# Substitutions in a nanobody against a glutaredoxin domain

The target is a glutaredoxin domain-containing protein from unclassified Candidatus Saccharibacteria: MAKDITIYTTNTCAYCVMVKKWLTAKGKPYQEVNLDETPERAEEAYKISGQLAVPVTVVTKDDDQKEVIIGYNLAKLAPAVS

The starting design is a 126-residue nanobody (VHH): QVQLVESGGGLVQAGGSLRLSCAVSGRTASYIVDGWFRQAPGKEREFVATIRVFGGKTLYADSVKGRFTISRDTAKNMVFLQMNSLKIEDTALYYCAVMKMGEGVSDDDVDDFDYWGQGTQVTVSS

Predicted complex (target, then binder):
Amino acid sequence: MAKDITIYTTNTCAYCVMVKKWLTAKGKPYQEVNLDETPERAEEAYKISGQLAVPVTVVTKDDDQKEVIIGYNLAKLAPAVS
Amino acid sequence: QVQLVESGGGLVQAGGSLRLSCAVSGRTASYIVDGWFRQAPGKEREFVATIRVFGGKTLYADSVKGRFTISRDTAKNMVFLQMNSLKIEDTALYYCAVMKMGEGVSDDDVDDFDYWGQGTQVTVSS
């Protein structure tokens, strides 16, 4: 069960928009961390994903396990948030 | 606003060494890759070396691997390029640059770097 959803984004990121729209369409609330607005959060985004890419979607489950989905990847996003 | 100032270029004989420095100011924490690129006359700007701010992962162009070393001084916000065993082919204007996380970015792609210095000339003579 998904407890929390966080998405790391930038201002110039089409896939970020697509993930946010998809989450909204599924009725899944999320917190957005825009790295252009809060640049100090870039270290956490990089360390949790191991990659330079955005979007990074972090789904925290009820047991505090985390699943990290990089990019617009519905095959991973859909099961993670269900 | 991010500003980058390169220094340390000059004239050097083949086989010699130079150390380039790049002073980075105005950087926000989102700029997590620092790099060196170069442009010889009549050629396109090309990747030389990059370093990730977190964890220190480095990449080098094949033409410089084993001869050049990129490093950072975090406290001084400086980026360095140690160039050993210089060849005439290394003659170029050398630029430092910085990049942030982004959609589809690569830390060896000149087109993905956001801010650039004005460059420092390295000339290698026979």
């Amino acid at each position: 069960m998904a407890k929390d959803i966080t998405i790391y984004t930038t201002n110039t990121c089409a896939y970020c928009v697509m993930v946010k729209k998809w989450l909204t369409a599924k009725g899944k609330p999320y917190q957005e961390v825009n790295l252009d607005e809060t640049p100090e959060r870039a270290e956490e985004a990089y360390k949790i994903s191991g990659q330079l890419a955005v979007p990074v979607t972090v789904v925290t489950k009820d047991d505090d396990q985390k699943e990290v989905i990089i990019g617009y990847n519905l095959a991973k996003l859909a099961p993670a948030v269900s | 606003q991010v500003q980058l100032v390169e220094s340390g270029g000059g004239l050097v004989q083949a086989g010699g060494s130079l150390r380039l420095s790049c002073a980075v100011s105005g950087r926000t924490a989102s700029y997590i890759v620092d790099g060196w690129f170069r442009q010889a006359p009549g050629k396109e700007r090309e990747f030389v070396a990059t370093i990730r701010v977190f964890g220190g992962k480095t990449l080098y162009a094949d033409s410089v691997k084993g001869r050049f070393t990129i490093s950072r001084d975090t406290a001084k916000n400086m980026v360095f390029l140690q160039m050993n065993s210089l060849k005439i082919e290394d003659t170029a204007l050398y630029y430092c640059a910085v990049m942030k996380m982004g959609e589809g970015v690569s830390d060896d792609d000149v087109d993905d770097f956001d801010y650039w210095g004005q460059g420092t000339q390295v000339t290698v003579s026979s």

Numbering runs sequentially along each chain, without an antibody scheme. All structures and outcomes here are computed predictions, and no binding has been measured.

The binder's CDR1 lies against target P39, Y46 and L52, while CDR2 meets the helix bearing target E43 and Y46. CDR3 wraps around target L52, pairs backbone to backbone with target L52 and V54, and reaches target C13, A14 and Y15. Its K100 forms a salt bridge with target D36. Every substitution is made in the binder, starting from the running best.

Round 1. S30T, F54Y and D107Y change residues that touch target P39, E43 and Y46, and L52, respectively. Carrying these substitutions, the binder is predicted to bind far worse than the starting design. No reliable pose emerges, and the loss cannot be assigned to any one change.

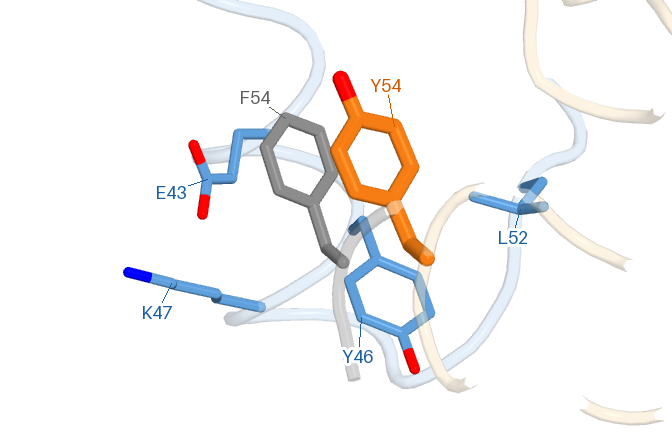
F54Y near target E43, Y46, K47 and L52, with the old side chain gray, the new one orange and target residues blue. Throughout, dashed lines are the polar contacts of just the one model drawn; some don't hold up in repeat predictions, and the text doesn't count them.

Round 2. R52H replaces a CDR2 arginine that hydrogen-bonds to target Y46 and packs against target Y46 and L52. Predicted binding improves, and R52H joins the running best. Histidine keeps the same contacts, perhaps making them at a lower cost in flexibility than the long arginine.

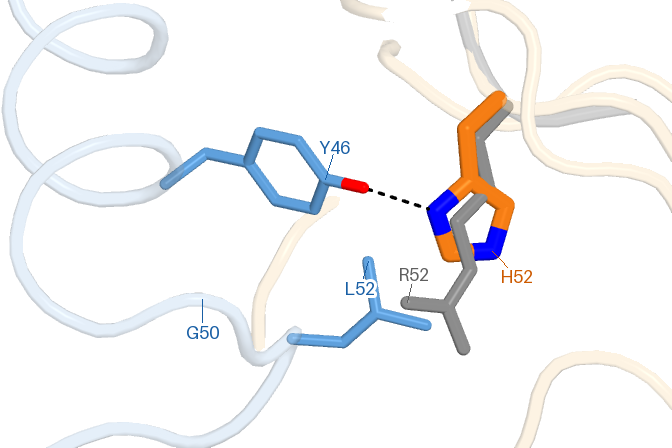
R52H with target Y46, G50 and L52.

Round 3. I32H changes a CDR1 isoleucine resting on target Y46 and L52. It appears strongly detrimental to predicted binding. The model cannot place the binder confidently, possibly because a polar ring suits this hydrophobic spot poorly.

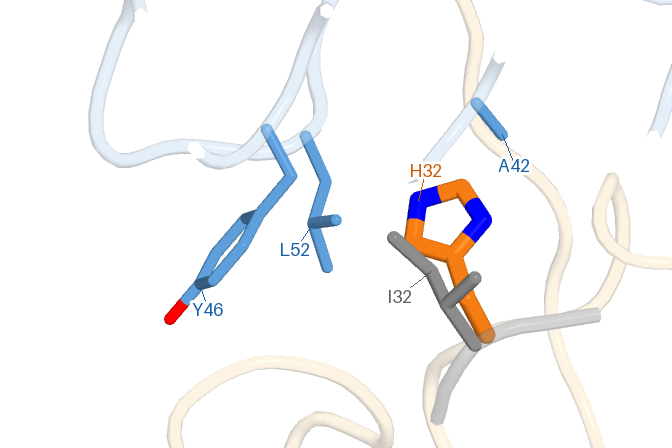
I32H with target A42, Y46 and L52.

Round 4. E103I replaces the CDR3 glutamate that touches target C13 and Y15 and hydrogen-bonds to the backbone of target A14 and Y15. Here is the call: predicted binding is sharply down, with no dependable pose. Those backbone amides open a helix, a favorable place for a carboxylate, and isoleucine cannot accept their hydrogen bonds.

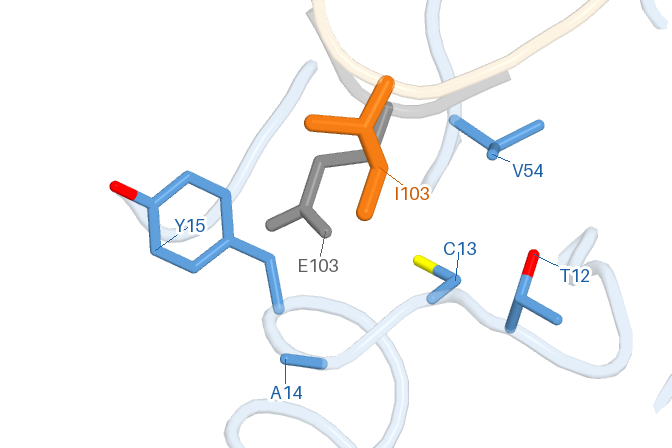
E103I with target C13, A14 and Y15.

Round 5. S30D and F54L alter the serine on target P39 and the phenylalanine on target E43 and Y46. Carrying both, the binder is expected to bind far worse than the running best. The same target residues are touched, so contacts do not explain the drop. Either the added charge or the missing ring could matter.

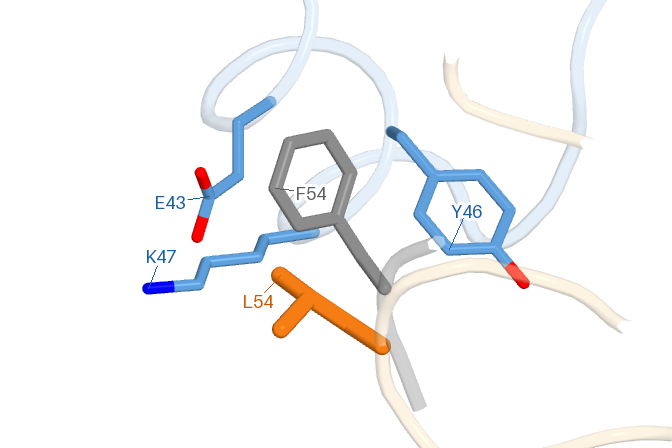
F54L with target E43, Y46 and K47.

Round 6. T28R and S30A replace CDR1 residues that both lean on target P39. With this pair, modelled binding improves, and both are carried forward. Binder R28 has no stable partner, but A30 stays on target P39 and binder A29 joins it. The loop may sit better against the proline, though neither substitution can be credited alone.

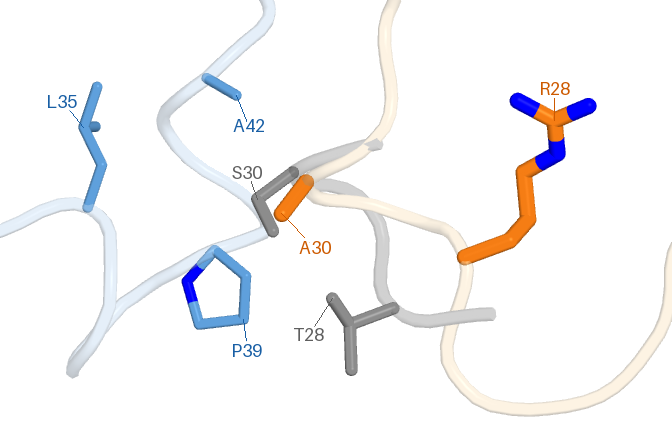
S30A and T28R with target L35, P39 and A42.

Round 7. D107I replaces a CDR3 aspartate lying against target L52. It appears very damaging to predicted binding. Isoleucine only grazes target L52, and binder M99 loses its contact there too. The aspartate may help shape the loop, something extra hydrophobicity cannot replace.

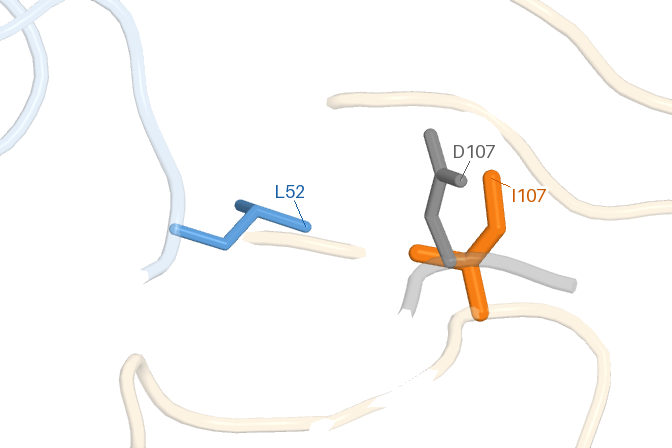
D107I with target L52.

Round 8. R27K, F54V and M101R change an arginine brushing target P39, the ring on target E43 and Y46, and a methionine nestled among target L35, A45, Y46, L52 and V54. The computed call: binding is far down, without a credible pose. Charge in the methionine's hydrophobic pocket is one plausible cause, as is losing the ring.

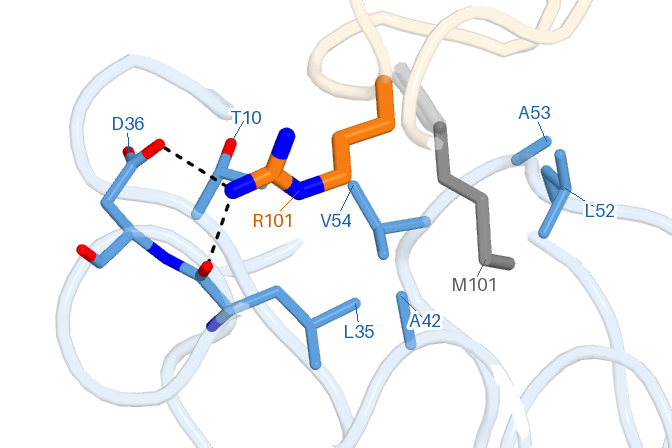
M101R with target L35, D36, L52 and V54.

Round 9. I32V shortens the side chain on target Y46 and L52, and G102S replaces the glycine whose backbone bonds to target L52 and V54. Carrying them, the binder is predicted to bind much worse than the running best. The backbone bonds survive, but binder V32 misses target Y46 and binder D107 leaves target L52. Serine may strain CDR3, though its effect is not isolated.

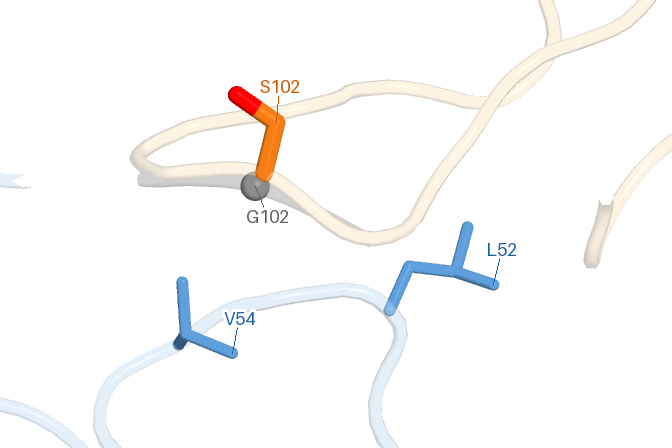
G102S with target L52 and V54.

Round 10. F54Y, this time alone, adds a hydroxyl to the ring on target E43 and Y46. Predicted binding is essentially unaffected, and the running best stands. Tyrosine keeps those contacts, reaches target K47 and gains a backbone hydrogen bond to target Y46, with no evident benefit. This points toward S30T or D107Y as the trouble in round 1.

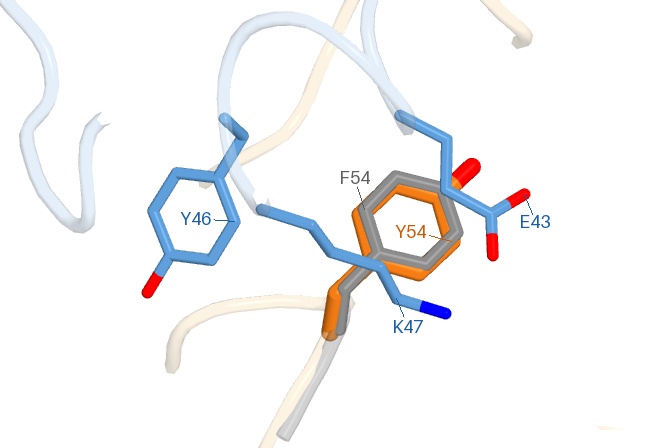
F54Y with target E43, Y46 and K47.

Round 11. A30S restores serine beside target P39, and M101F replaces the methionine in the pocket between target L35, Y46 and L52. The pair appears highly detrimental to modelled binding. Phenylalanine adds target A42 and A53 to its contacts, and binder F54 gains a backbone bond to target Y46, but binder I32 loses that tyrosine. The bulkier ring may displace its neighbors, though A30S could contribute.

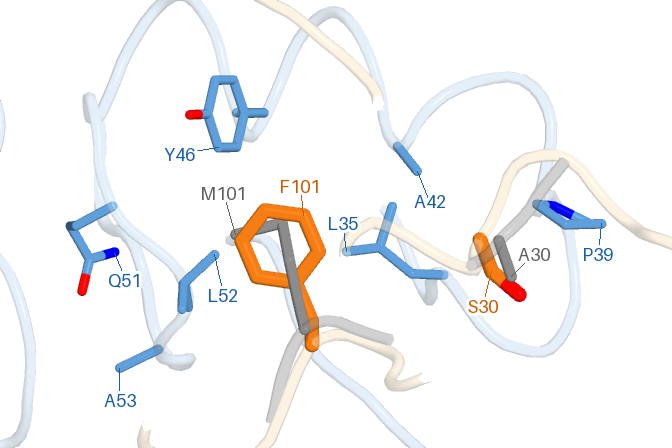
M101F and A30S with target L35, P39, Y46 and L52.

Round 12. A29G, G102H and E103D alter the alanine on target P39, the glycine paired with target L52 and V54, and the glutamate bonded to target A14 and Y15. The call: predicted binding is steeply down, and the pose is uncertain. Histidine may crowd the backbone pairing, or aspartate may fall short of the helix.

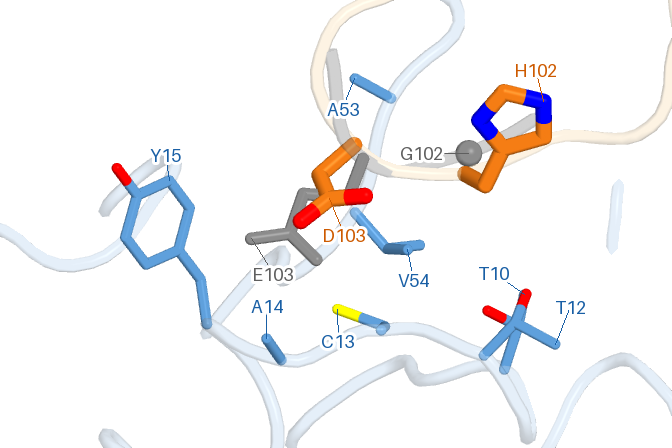
E103D and G102H with target C13, A14, Y15 and V54.

Round 13. F54I replaces the CDR2 ring on target E43 and Y46. Carrying it, the binder is expected to bind far worse than the running best. Isoleucine touches both residues and target K47, while binder A29 slides from target P39 to E40. A flat aromatic face probably fits this helix better than a branched chain.

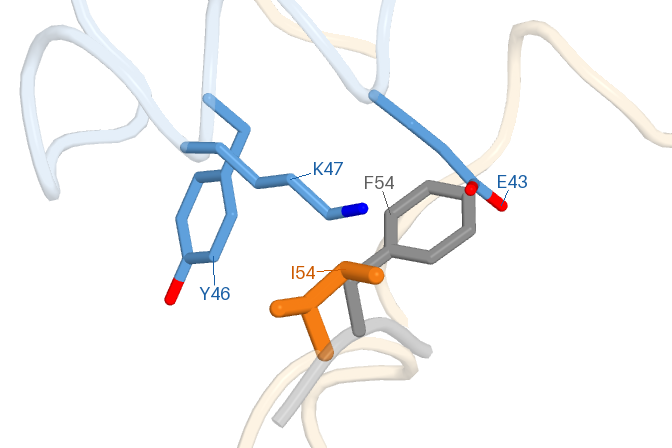
F54I with target E43, Y46 and K47.

Round 14. M99I and E103R change a CDR3 methionine on target L52 and the glutamate at target C13, A14 and Y15. Computed binding suffers badly, and no convincing pose is found. Positive charge should be unwelcome at the start of a helix, but M99I may share the blame.

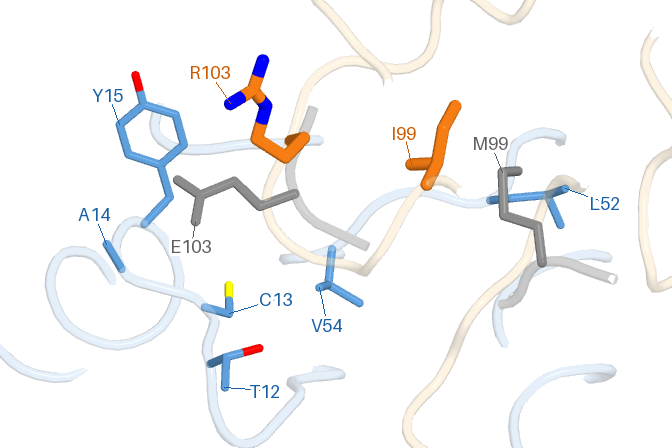
E103R and M99I with target C13, A14, Y15 and L52.

Round 15. M99I by itself replaces that methionine on target L52. It appears severely detrimental to predicted binding. Isoleucine scarcely reaches target L52, and binder D107 loses contact with it. As in round 7, positions 99 and 107 let go together, suggesting that they support each other.

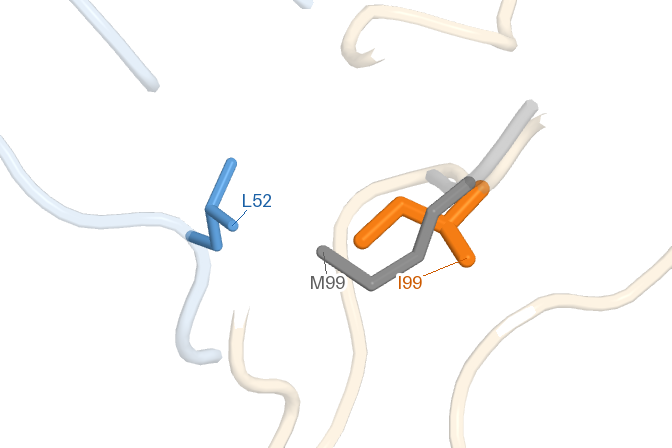
M99I with target L52.

Round 16. I32V, F54Y and G55D change the isoleucine on target Y46 and L52, the ring on target E43 and Y46, and a CDR2 glycine with no lasting contact. The call: predicted binding is up, and all three enter the running best. Binder V32 keeps only target Y46, binder Y54 retains the ring's contacts, and binder D55 packs against and hydrogen-bonds to target Y46. That new bond may explain the gain, but G55D is not tested alone.

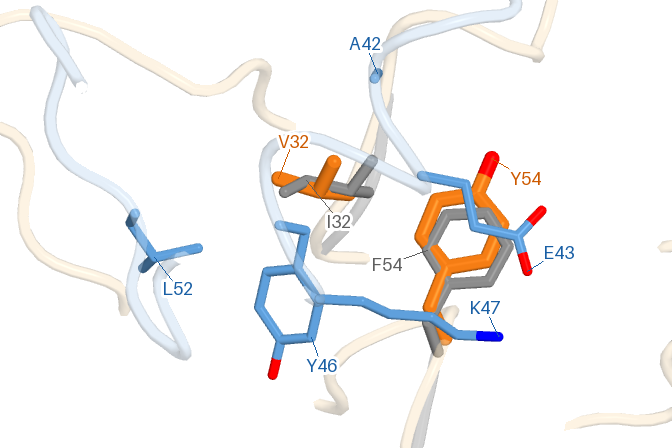
F54Y and I32V with target E43, Y46 and L52.

Round 17. E103L replaces the glutamate bonded to the backbone of target A14 and Y15. Carrying it, the binder is predicted to bind far worse than the running best, with no trustworthy pose. Like isoleucine, leucine offers those amides no partner, which likely explains the loss.

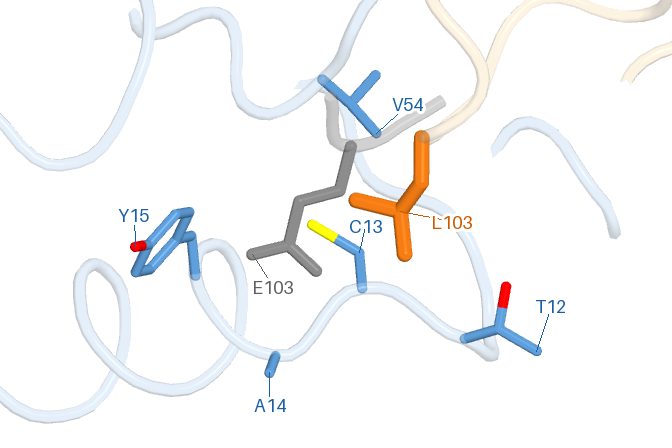
E103L with target C13, A14 and Y15.

Round 18. V33I enlarges a CDR1 valine on target L52, and Y54A strips the ring from target E43 and Y46. Modelled binding suffers greatly, and the binder's placement is unclear. Losing the ring fits the earlier pattern, although crowding at position 33 is also possible.

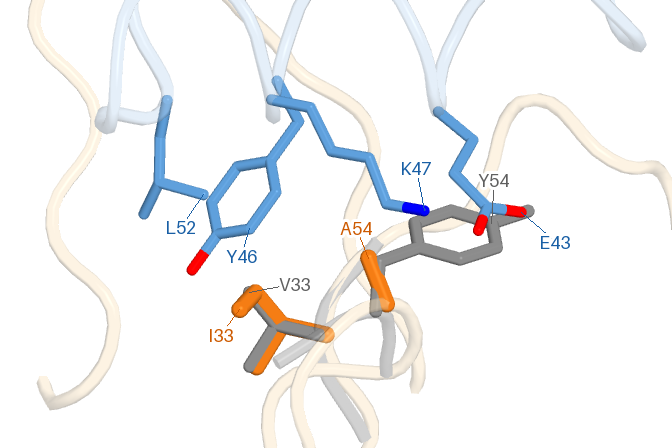
Y54A and V33I with target E43, Y46 and L52.

Round 19. V32F and V105L enlarge valines that touch target Y46 and L52, respectively. Together they appear very harmful to predicted binding, leaving no reliable pose. Either site may lack room for the extra bulk.

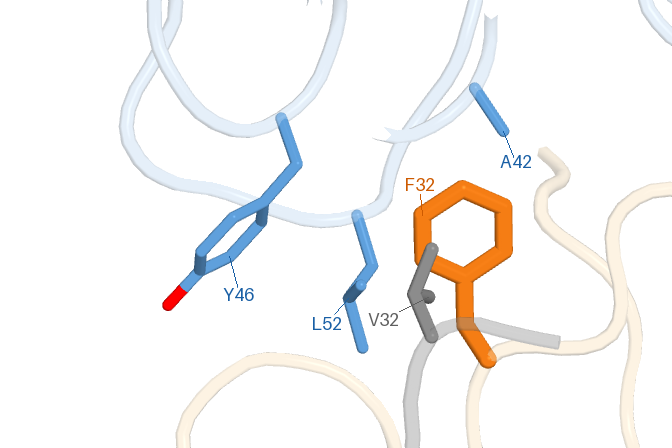
V32F with target A42, Y46 and L52.

The best design overall comes from round 16 and carries T28R, S30A, I32V, R52H, F54Y and G55D. Its interface is confidently modelled, and it is predicted to bind far better than the start.

Its sequence is: QVQLVESGGGLVQAGGSLRLSCAVSGRRAAYVVDGWFRQAPGKEREFVATIHVYDGKTLYADSVKGRFTISRDTAKNMVFLQMNSLKIEDTALYYCAVMKMGEGVSDDDVDDFDYWGQGTQVTVSS

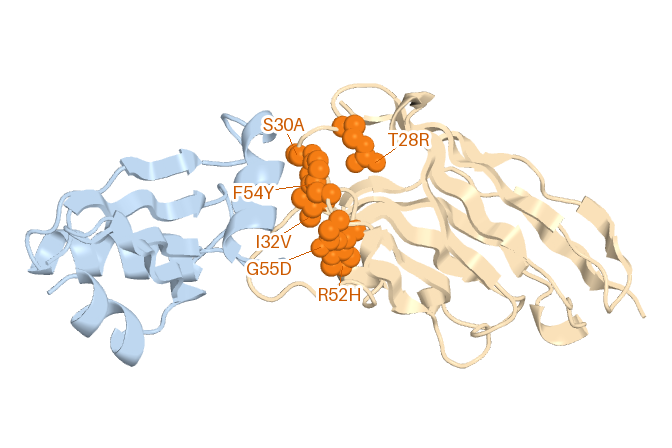
The final complex, with the target pale blue, the binder pale orange and side chains that differ from the start as orange spheres.

For this target, the predictions favor preserving CDR3. That means glutamate at binder position 103 for the backbone of target A14 and Y15, glycine at 102 for the backbone pairing, and flexible methionine at 101 for the hydrophobic pocket. Binder M99, V105 and D107 stay around target L52, and binder K100 keeps its untested salt bridge with target D36. The evidence is clearest at 99, 103 and 107, where single substitutions bring large predicted losses.

The predicted gains lie in CDR1 and CDR2. Around target Y46, the favored binder residues are histidine at 52, phenylalanine or tyrosine at 54, aspartate at 55 and a modest aliphatic side chain at 32. Alanine at 30 sits on target P39, although its benefit is seen only alongside T28R. The predictions argue against aliphatic replacements at 54, 103 and 107, isoleucine at 99 and histidine at 32. Added bulk at 32, 101 or 102 is also suspect, and touching more target residues does not by itself improve predicted binding.